Mutations in a nanobody designed against a Legionella anti-sigma factor antagonist

A glutamate at the end of a helix, beside the edge of a β-sheet, marked the modelled binding site on the target, the putative anti-sigma-B factor antagonist (anti-anti-sigma-B factor) of Legionella. Every structure and outcome here reflects how a predictive model saw the interface, and none was measured in a laboratory.

Target sequence: MTTIKFKPETNLTFKTVVTVRNQLYQAMAESPAEKFCLDLSAVNHCDSAGLALIIEARKLCKQKNKIFDVVGISPETQSLAEFCGVKSLLQFA

Starting nanobody (VHH) sequence: QLQLVESGGGLVQAGGSMRLSCAASRNIENMGVGWHRQAPGKQRELVAKIGIYAEVYADSVKGRFTISRDNTKNTVYLQMNSLKVEDTAVYYCAALDRSRGKEYWGQGTQVTVSS

This is the structural model for those sequences.
Amino acid sequence: MTTIKFKPETNLTFKTVVTVRNQLYQAMAESPAEKFCLDLSAVNHCDSAGLALIIEARKLCKQKNKIFDVVGISPETQSLAEFCGVKSLLQFA
Amino acid sequence: QLQLVESGGGLVQAGGSMRLSCAASRNIENMGVGWHRQAPGKQRELVAKIGIYAEVYADSVKGRFTISRDNTKNTVYLQMNSLKVEDTAVYYCAALDRSRGKEYWGQGTQVTVSS
């Protein structure tokens, strides 16, 4: 069993989300793996567009029968997820 | 034509660390490059791969092994920490040229982890 790890090195905001989305789709295509790990430990700022990208990644993994994992969520991003009512979607078993 | 030469293998005690290097004969910046291993009597398996946007790890090595790339030296590294006896294998460097659909393989380097 293998894991793709994608670690964006930019903010996840309205200004960057299109670029990061393209990189995420290409990262997922680089290898057939059973798990996809989104590593946010290098992400300094995340707004509601960034949260939408995280949710899109989760949905895409479900459609492709991949286990989705997200790590490195900052306290700031976690607070935004709570405010937006999507905290449960970002916490996985 | 691309040549891959592995180095850094050898004997190490369990719990120890080792770093493998894969030197390429030309620029590999836009290729997927990785490490496979084959233990005696077993199938060759992917250990780790570094692409343009992503790294891939076998679950058996995730958290212990780290792949990295230095494009100025055309070299890919595998840092192996917390080594276990089951990590004993011949480790092969492999590169995929996506534009040509061609794979290149090194000759392999033996890694032996003793208890």

Numbering was sequential along each chain and followed no antibody scheme. In the starting design, binder Ile52, Tyr53 and Ala54, in the CDR2 loop, made backbone hydrogen bonds to that glutamate, target Glu30. Binder Glu55, Tyr57 and Asp59 paired with the main chain of target Lys5, Thr3 and Met1, respectively. Each mutation was made in the best design so far, called the reference, and judged against it.

Trial 1. Binder tyrosine 53 was mutated to leucine. The tyrosine had rested against target Phe6, Gln23, Gln26 and Ala27, between strand and helix. Predicted binding was far weaker, and the nanobody could no longer be placed reliably. A shorter, branched side chain was probably a poor substitute for the flat ring on this surface.

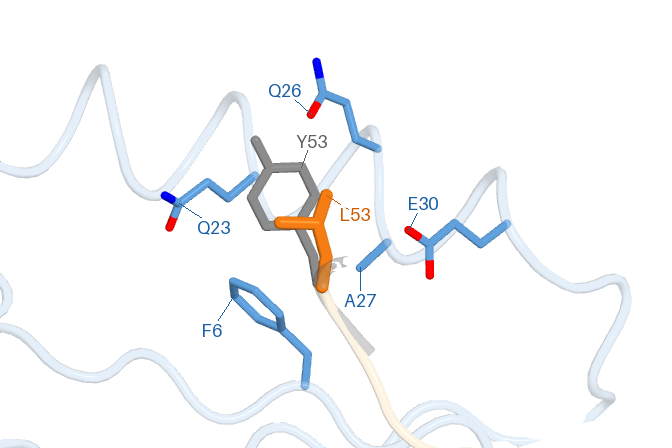
Tyrosine 53 to leucine beside target Phe6, Gln23, Gln26, Ala27 and Glu30, with the old side chain gray, the new one orange and target residues blue. These views use one predicted model apiece and draw its polar contacts as dashes; the text follows the consensus of the predictions, so the two can differ.

Trial 2. Binder tyrosine 57, which paired through its backbone with target Thr3, was changed to arginine. Computed binding went up, and the variant became the reference. Arg57 kept the pairing, while new contacts appeared elsewhere: binder Lys49 hydrogen-bonded to the backbone of target Glu30, binder Val56 met target Ser31, and binder Arg98 lay against Glu30. The benefit may therefore have come indirectly, from a better seating of the nanobody.

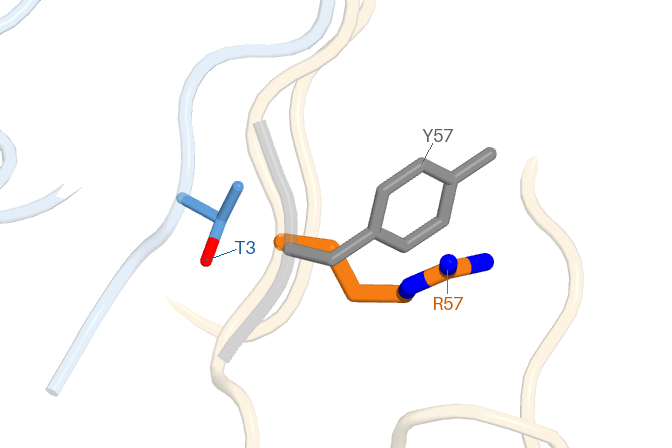
Tyrosine 57 to arginine, shown with target Thr3.

Trial 3. The mutation was alanine 58 to threonine, at a CDR2 position that had only grazed target Met1 and Thr2. It was expected to hurt badly, and no dependable complex emerged. Threonine branches close to the backbone and may have crowded the main-chain pairing on either side.

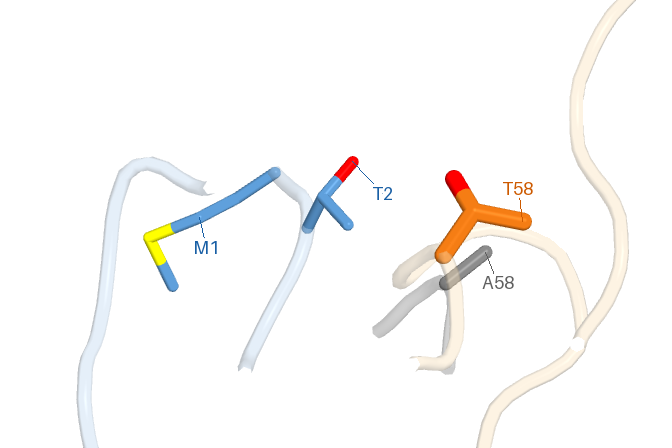
Alanine 58 to threonine, near target Met1 and Thr2.

Trial 4. In the binder's CDR3, arginine 98 was mutated to serine. The arginine had leaned on target Glu30 and formed a salt bridge with it. Predicted binding was weaker, so Arg98 stayed. Ser98 made no lasting contact with the target, presumably because a short, neutral side chain could neither reach the glutamate nor complement its charge.

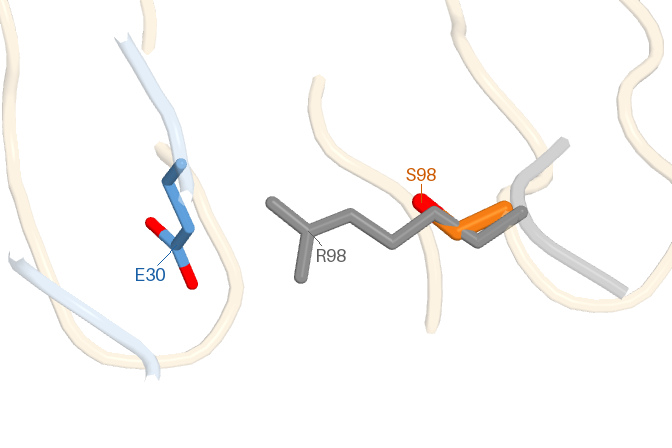
Arginine 98 to serine, with target Glu30.

Trial 5. Binder alanine 54 was changed to valine. The alanine had sat against target Ala27 and made a backbone hydrogen bond to Glu30. Computed binding went down sharply, leaving the nanobody's position uncertain. A space that suited a methyl group was likely too tight for a β-branched side chain.

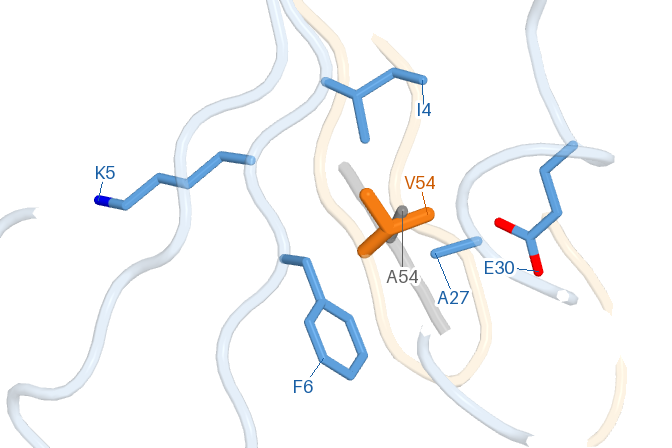
Alanine 54 to valine, among target Ile4, Lys5, Phe6, Ala27 and Glu30.

Trial 6. Binder isoleucine 52, whose backbone hydrogen-bonded to target Glu30, was mutated to leucine. Predicted binding was essentially unchanged, and the reference was retained. Leu52 kept that bond, although binder Ala54 lost its own bond to Glu30 and binder Arg98 lost its packing and salt bridge there. A position that engaged the target through its main chain could apparently accept either isomer.

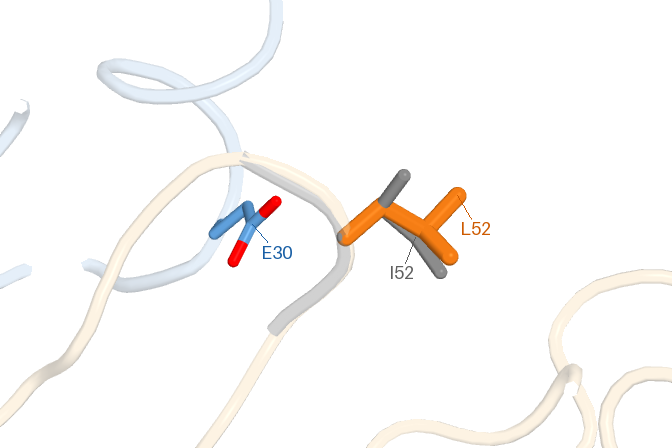
Isoleucine 52 to leucine, next to target Glu30.

Trial 7. Glycine 51, a CDR2 residue in faint contact with target Glu30, was changed to arginine. The mutation was expected to hurt severely. No trustworthy arrangement of the complex was found. A long side chain where there had been none may have disturbed the way the loop's backbone approached the glutamate.

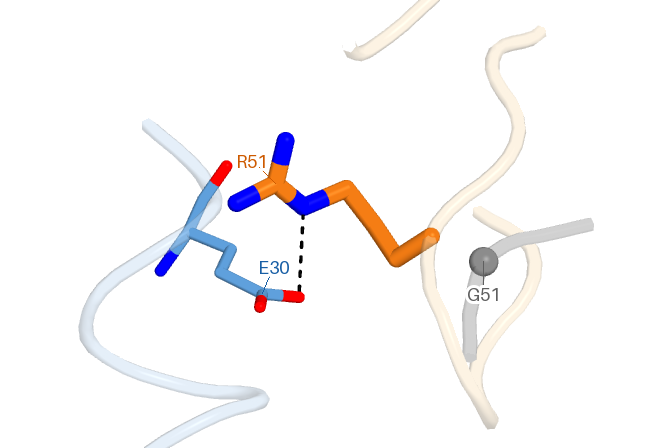
Glycine 51 to arginine, beside target Glu30.

Trial 8. Leucine 96 in CDR3 was mutated to glutamate. The leucine had made no consistent contact with the target. Predicted binding was stronger, and Glu96 joined Arg57 in the reference. The new side chain only brushed target Glu30, and binder Arg98 lost its packing and salt bridge with that residue. These contacts did not explain the gain, but they suggested that the salt bridge was dispensable in this background.

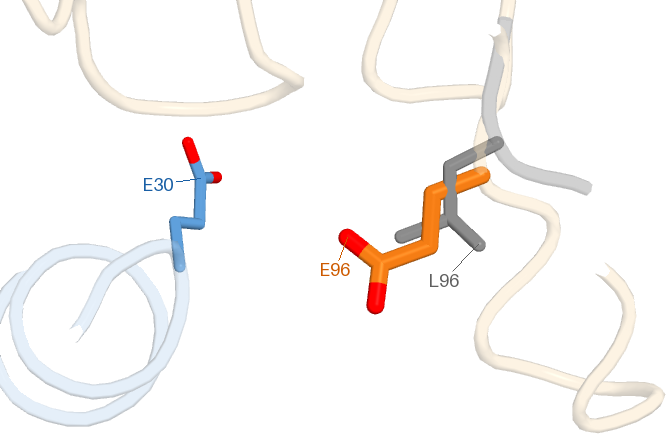
Leucine 96 to glutamate, shown with target Glu30.

Trial 9. Binder tyrosine 53, still lying on target Phe6, Gln23, Gln26 and Ala27, was changed to methionine. Computed binding went down. Met53 preserved the helix contacts and the backbone bond to target Glu30 but no longer reached Phe6. A flexible, unbranched chain seemed to fit where leucine had not, while replacing only part of the ring's surface.

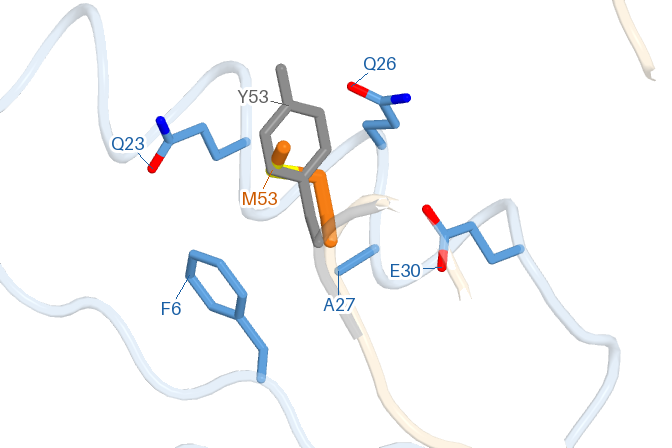
Tyrosine 53 to methionine, with target Phe6, Gln23, Gln26, Ala27 and Glu30.

Trial 10. The mutation was glycine 51 to proline, where the binder had lightly touched target Glu30. Predicted binding was much weaker, and the model did not settle on a bound position. Proline adds bulk and restricts the backbone angles that glycine leaves free, and either effect could have distorted CDR2.

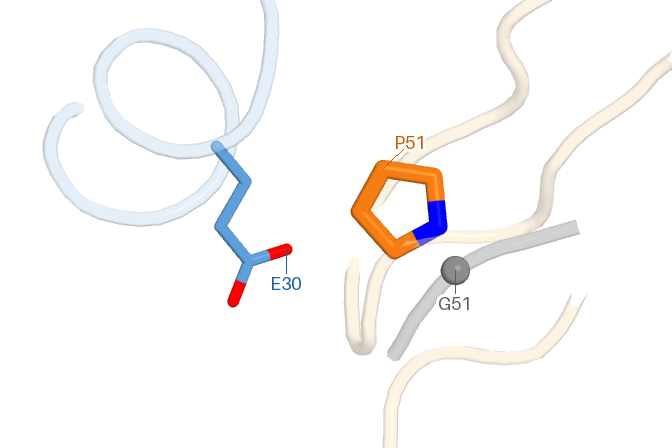
Glycine 51 to proline, near target Glu30.

Trial 11. Binder alanine 54, in contact with target Ala27, was mutated to lysine. Computed binding dropped steeply, and there was no reliable complex from which to read new contacts. Lysine probably brought too much length, along with a charge, into a confined and partly nonpolar space.

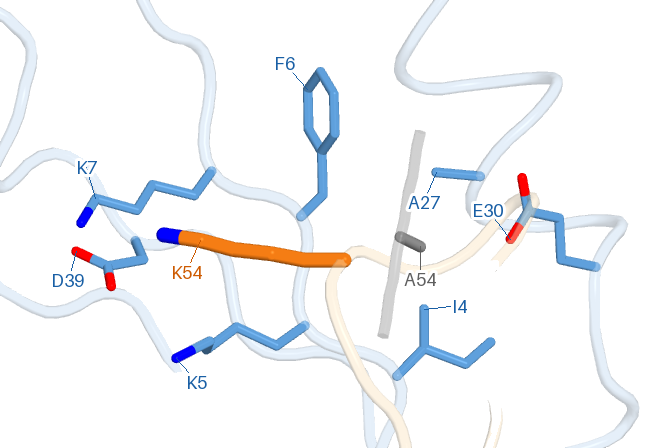
Alanine 54 to lysine, overlaid on the reference pose, with target Ile4, Lys5, Phe6, Lys7, Ala27, Glu30 and Asp39.

Trial 12. Binder glutamate 96, which scarcely reached target Glu30, was changed to arginine. Predicted binding held about level, so Glu96 remained. Arg96 had no stable target contact. Binder Lys49 and Arg98 gained salt bridges to Glu30, while binder Ile52 and Tyr53 lost their backbone bonds to it and Tyr53 left target Ala27. These shifts may have offset each other. Since either charge served at position 96, the earlier gain perhaps came from replacing leucine with a polar residue.

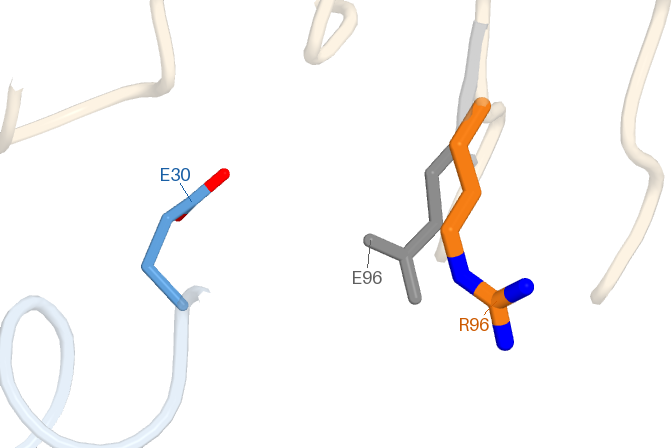
Glutamate 96 to arginine, with target Glu30.

Trial 13. Binder lysine 49 was mutated to aspartate. The lysine had donated a hydrogen bond to the backbone of target Glu30. This mutation was expected to hurt greatly. Asp49 did not engage the target, and a new contact between binder Glu55 and target Lys5 did not compensate. The C-terminal end of a helix exposes carbonyl oxygens, which plausibly suited a long, positive donor far better than a short acid.

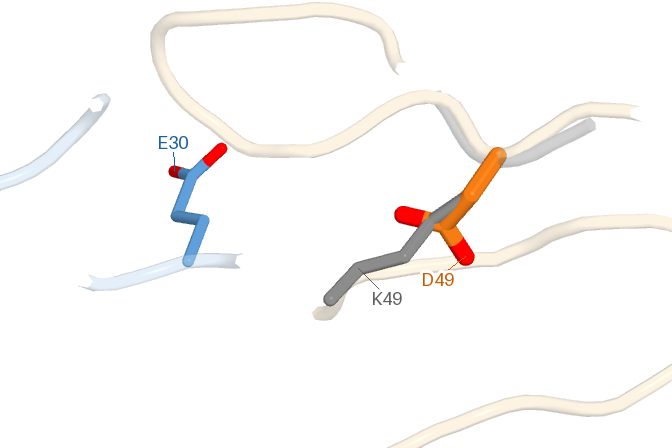
Lysine 49 to aspartate, shown with target Glu30.

Trial 14. Binder alanine 54, whose methyl group met target Ala27, was changed to methionine. Predicted binding was weaker. Met54 touched target Ile4, Ala27 and Glu30, and binder Glu55 came against target Lys5. However, binder Tyr53 lost its Ala27 contact and its bond to Glu30, and binder Val56 parted from target Ser31. Pliable and uncharged, methionine seemed easier to accommodate than valine or lysine, but it apparently made room by displacing its neighbors.

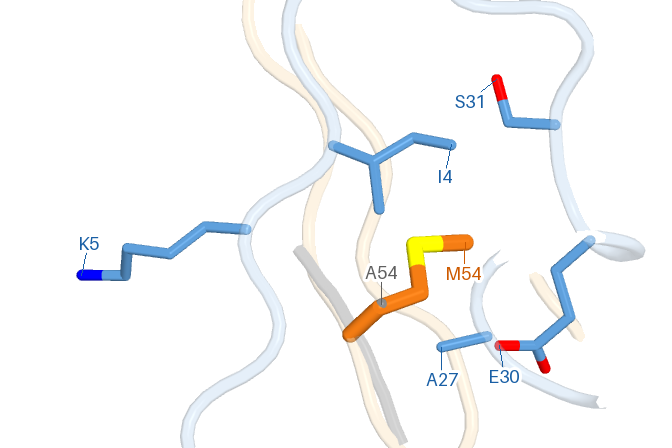
Alanine 54 to methionine, among target Ile4, Lys5, Ala27, Glu30 and Ser31.

Trial 15. Binder glutamate 55, paired by its main chain with target Lys5, was mutated to valine. The change was expected neither to help nor to hurt, and it was not carried forward. Val55 made the same hydrogen bond, suggesting that strand pairing mattered more here than the side chain's charge.

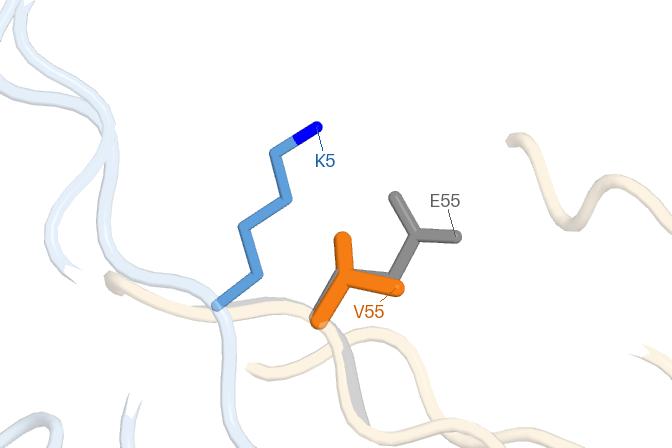
Glutamate 55 to valine, alongside target Lys5.

Trial 16. Binder glycine 51, at the fringe of target Glu30, was changed to asparagine. Computed binding fell a long way, and the placement of the nanobody became doubtful. Even a modest polar side chain appeared to be more than this part of the loop could hold.

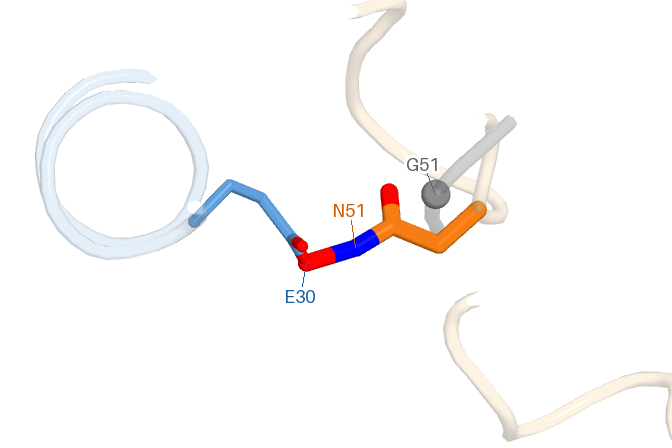
Glycine 51 to asparagine, next to target Glu30.

Trial 17. The same binder residue, with its marginal contact to target Glu30, was mutated from glycine 51 to tyrosine. Predicted binding was far weaker. Tyr51 lay against Glu30 and hydrogen-bonded to its backbone, binder Arg98 bonded to the backbone of target Ala29 and Glu30, and binder Glu55 met target Lys5. In exchange, binder Lys49 and Ile52 lost their bonds to Glu30, and binder Tyr53 lost target Ala27. The new contacts likely came at the cost of the close fit that glycine allowed.

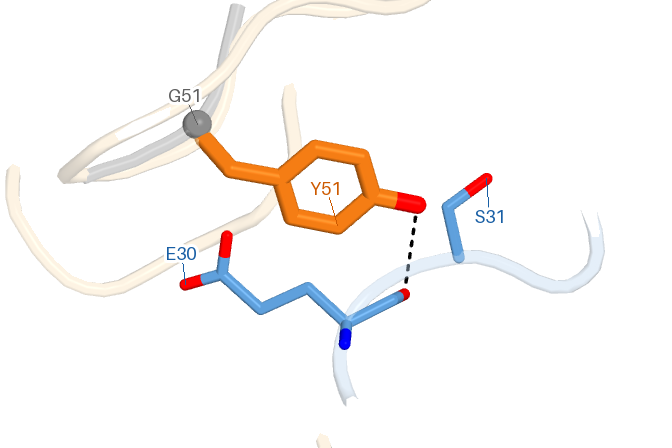
Glycine 51 to tyrosine, with target Glu30 and Ser31.

Trial 18. Binder valine 56 was changed to isoleucine. The valine had rested on target Ile4 and Ser31. Computed binding went up, and Ile56 entered the reference. It kept both contacts, while Asp59 in the binder's framework gained a salt bridge with target Lys35. The extra carbon probably filled the space more completely while preserving the β-branching that suits a strand.

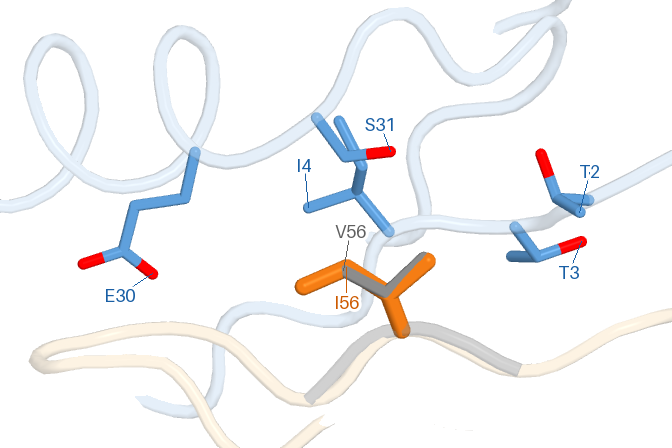
Valine 56 to isoleucine, beside target Thr2, Thr3, Ile4, Glu30 and Ser31.

Trial 19. Binder tyrosine 53, spanning target Phe6, Gln23, Gln26 and Ala27, was mutated to lysine. Predicted binding was weaker, and the tyrosine was kept. Like methionine, Lys53 held the helix contacts and the backbone bond to target Glu30 but missed Phe6. Binder Lys49 also lost its bond to the Glu30 backbone. The shared pattern suggested that the aromatic ring was valuable for reaching helix and strand together.

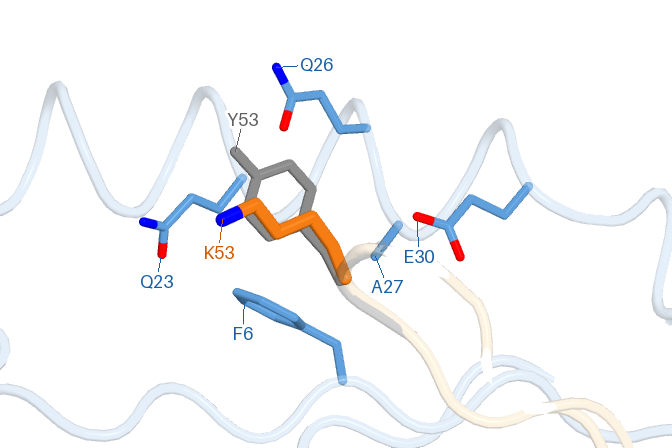
Tyrosine 53 to lysine, with target Phe6, Gln23, Gln26, Ala27 and Glu30.

The best design overall was that of trial 18, which combined valine 56 to isoleucine, tyrosine 57 to arginine and leucine 96 to glutamate. Its predicted binding was far stronger than that of the starting design, and its interface was modelled with confidence.

Final nanobody sequence: QLQLVESGGGLVQAGGSMRLSCAASRNIENMGVGWHRQAPGKQRELVAKIGIYAEIRADSVKGRFTISRDNTKNTVYLQMNSLKVEDTAVYYCAAEDRSRGKEYWGQGTQVTVSS

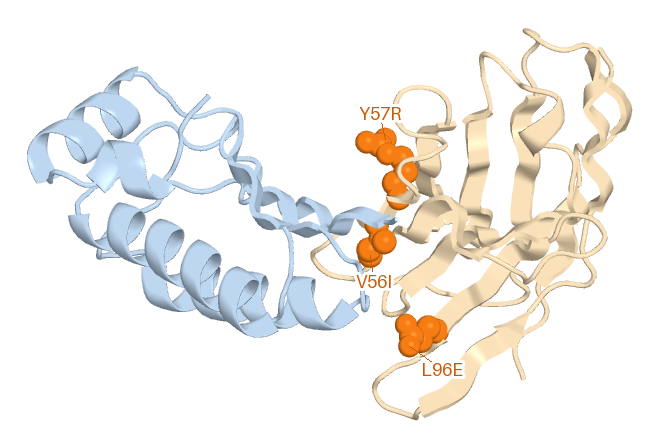
The whole final complex, with the target pale blue, the binder pale orange and the side chains that differ from the start as orange spheres.

Taken together, the predictions favored a binder that paired with the target's N-terminal strand and closed around the helix end at target Glu30. Much of this interface was carried by the binder's main chain: positions 52 to 54 bonded to Glu30, and positions 55, 57 and 59 paired with target Lys5, Thr3 and Met1. Consistent with this, leucine was tolerated at 52 and valine at 55.

Among the binder's side chains, the predictions favored a long, positive hydrogen-bond donor at 49 (lysine), none at 51 (glycine), an aromatic ring at 53 that reached target Phe6 (tyrosine), and small groups at 54 and 58 (alanine). They preferred isoleucine to valine at 56, against target Ile4, and the final model placed binder Asp59 in a salt bridge with target Lys35. Arginine at 57 and a charged residue at 96 were also favored, although their own contacts did not show why.

The predictions disfavored an acid at binder position 49, every replacement tried for Gly51, nonaromatic residues at 53, added bulk at 54 or 58 and, in the one background tested, serine in place of Arg98. Larger side chains that won contacts of their own were still expected to hurt when neighboring residues lost their hold on target Ala27 and Glu30.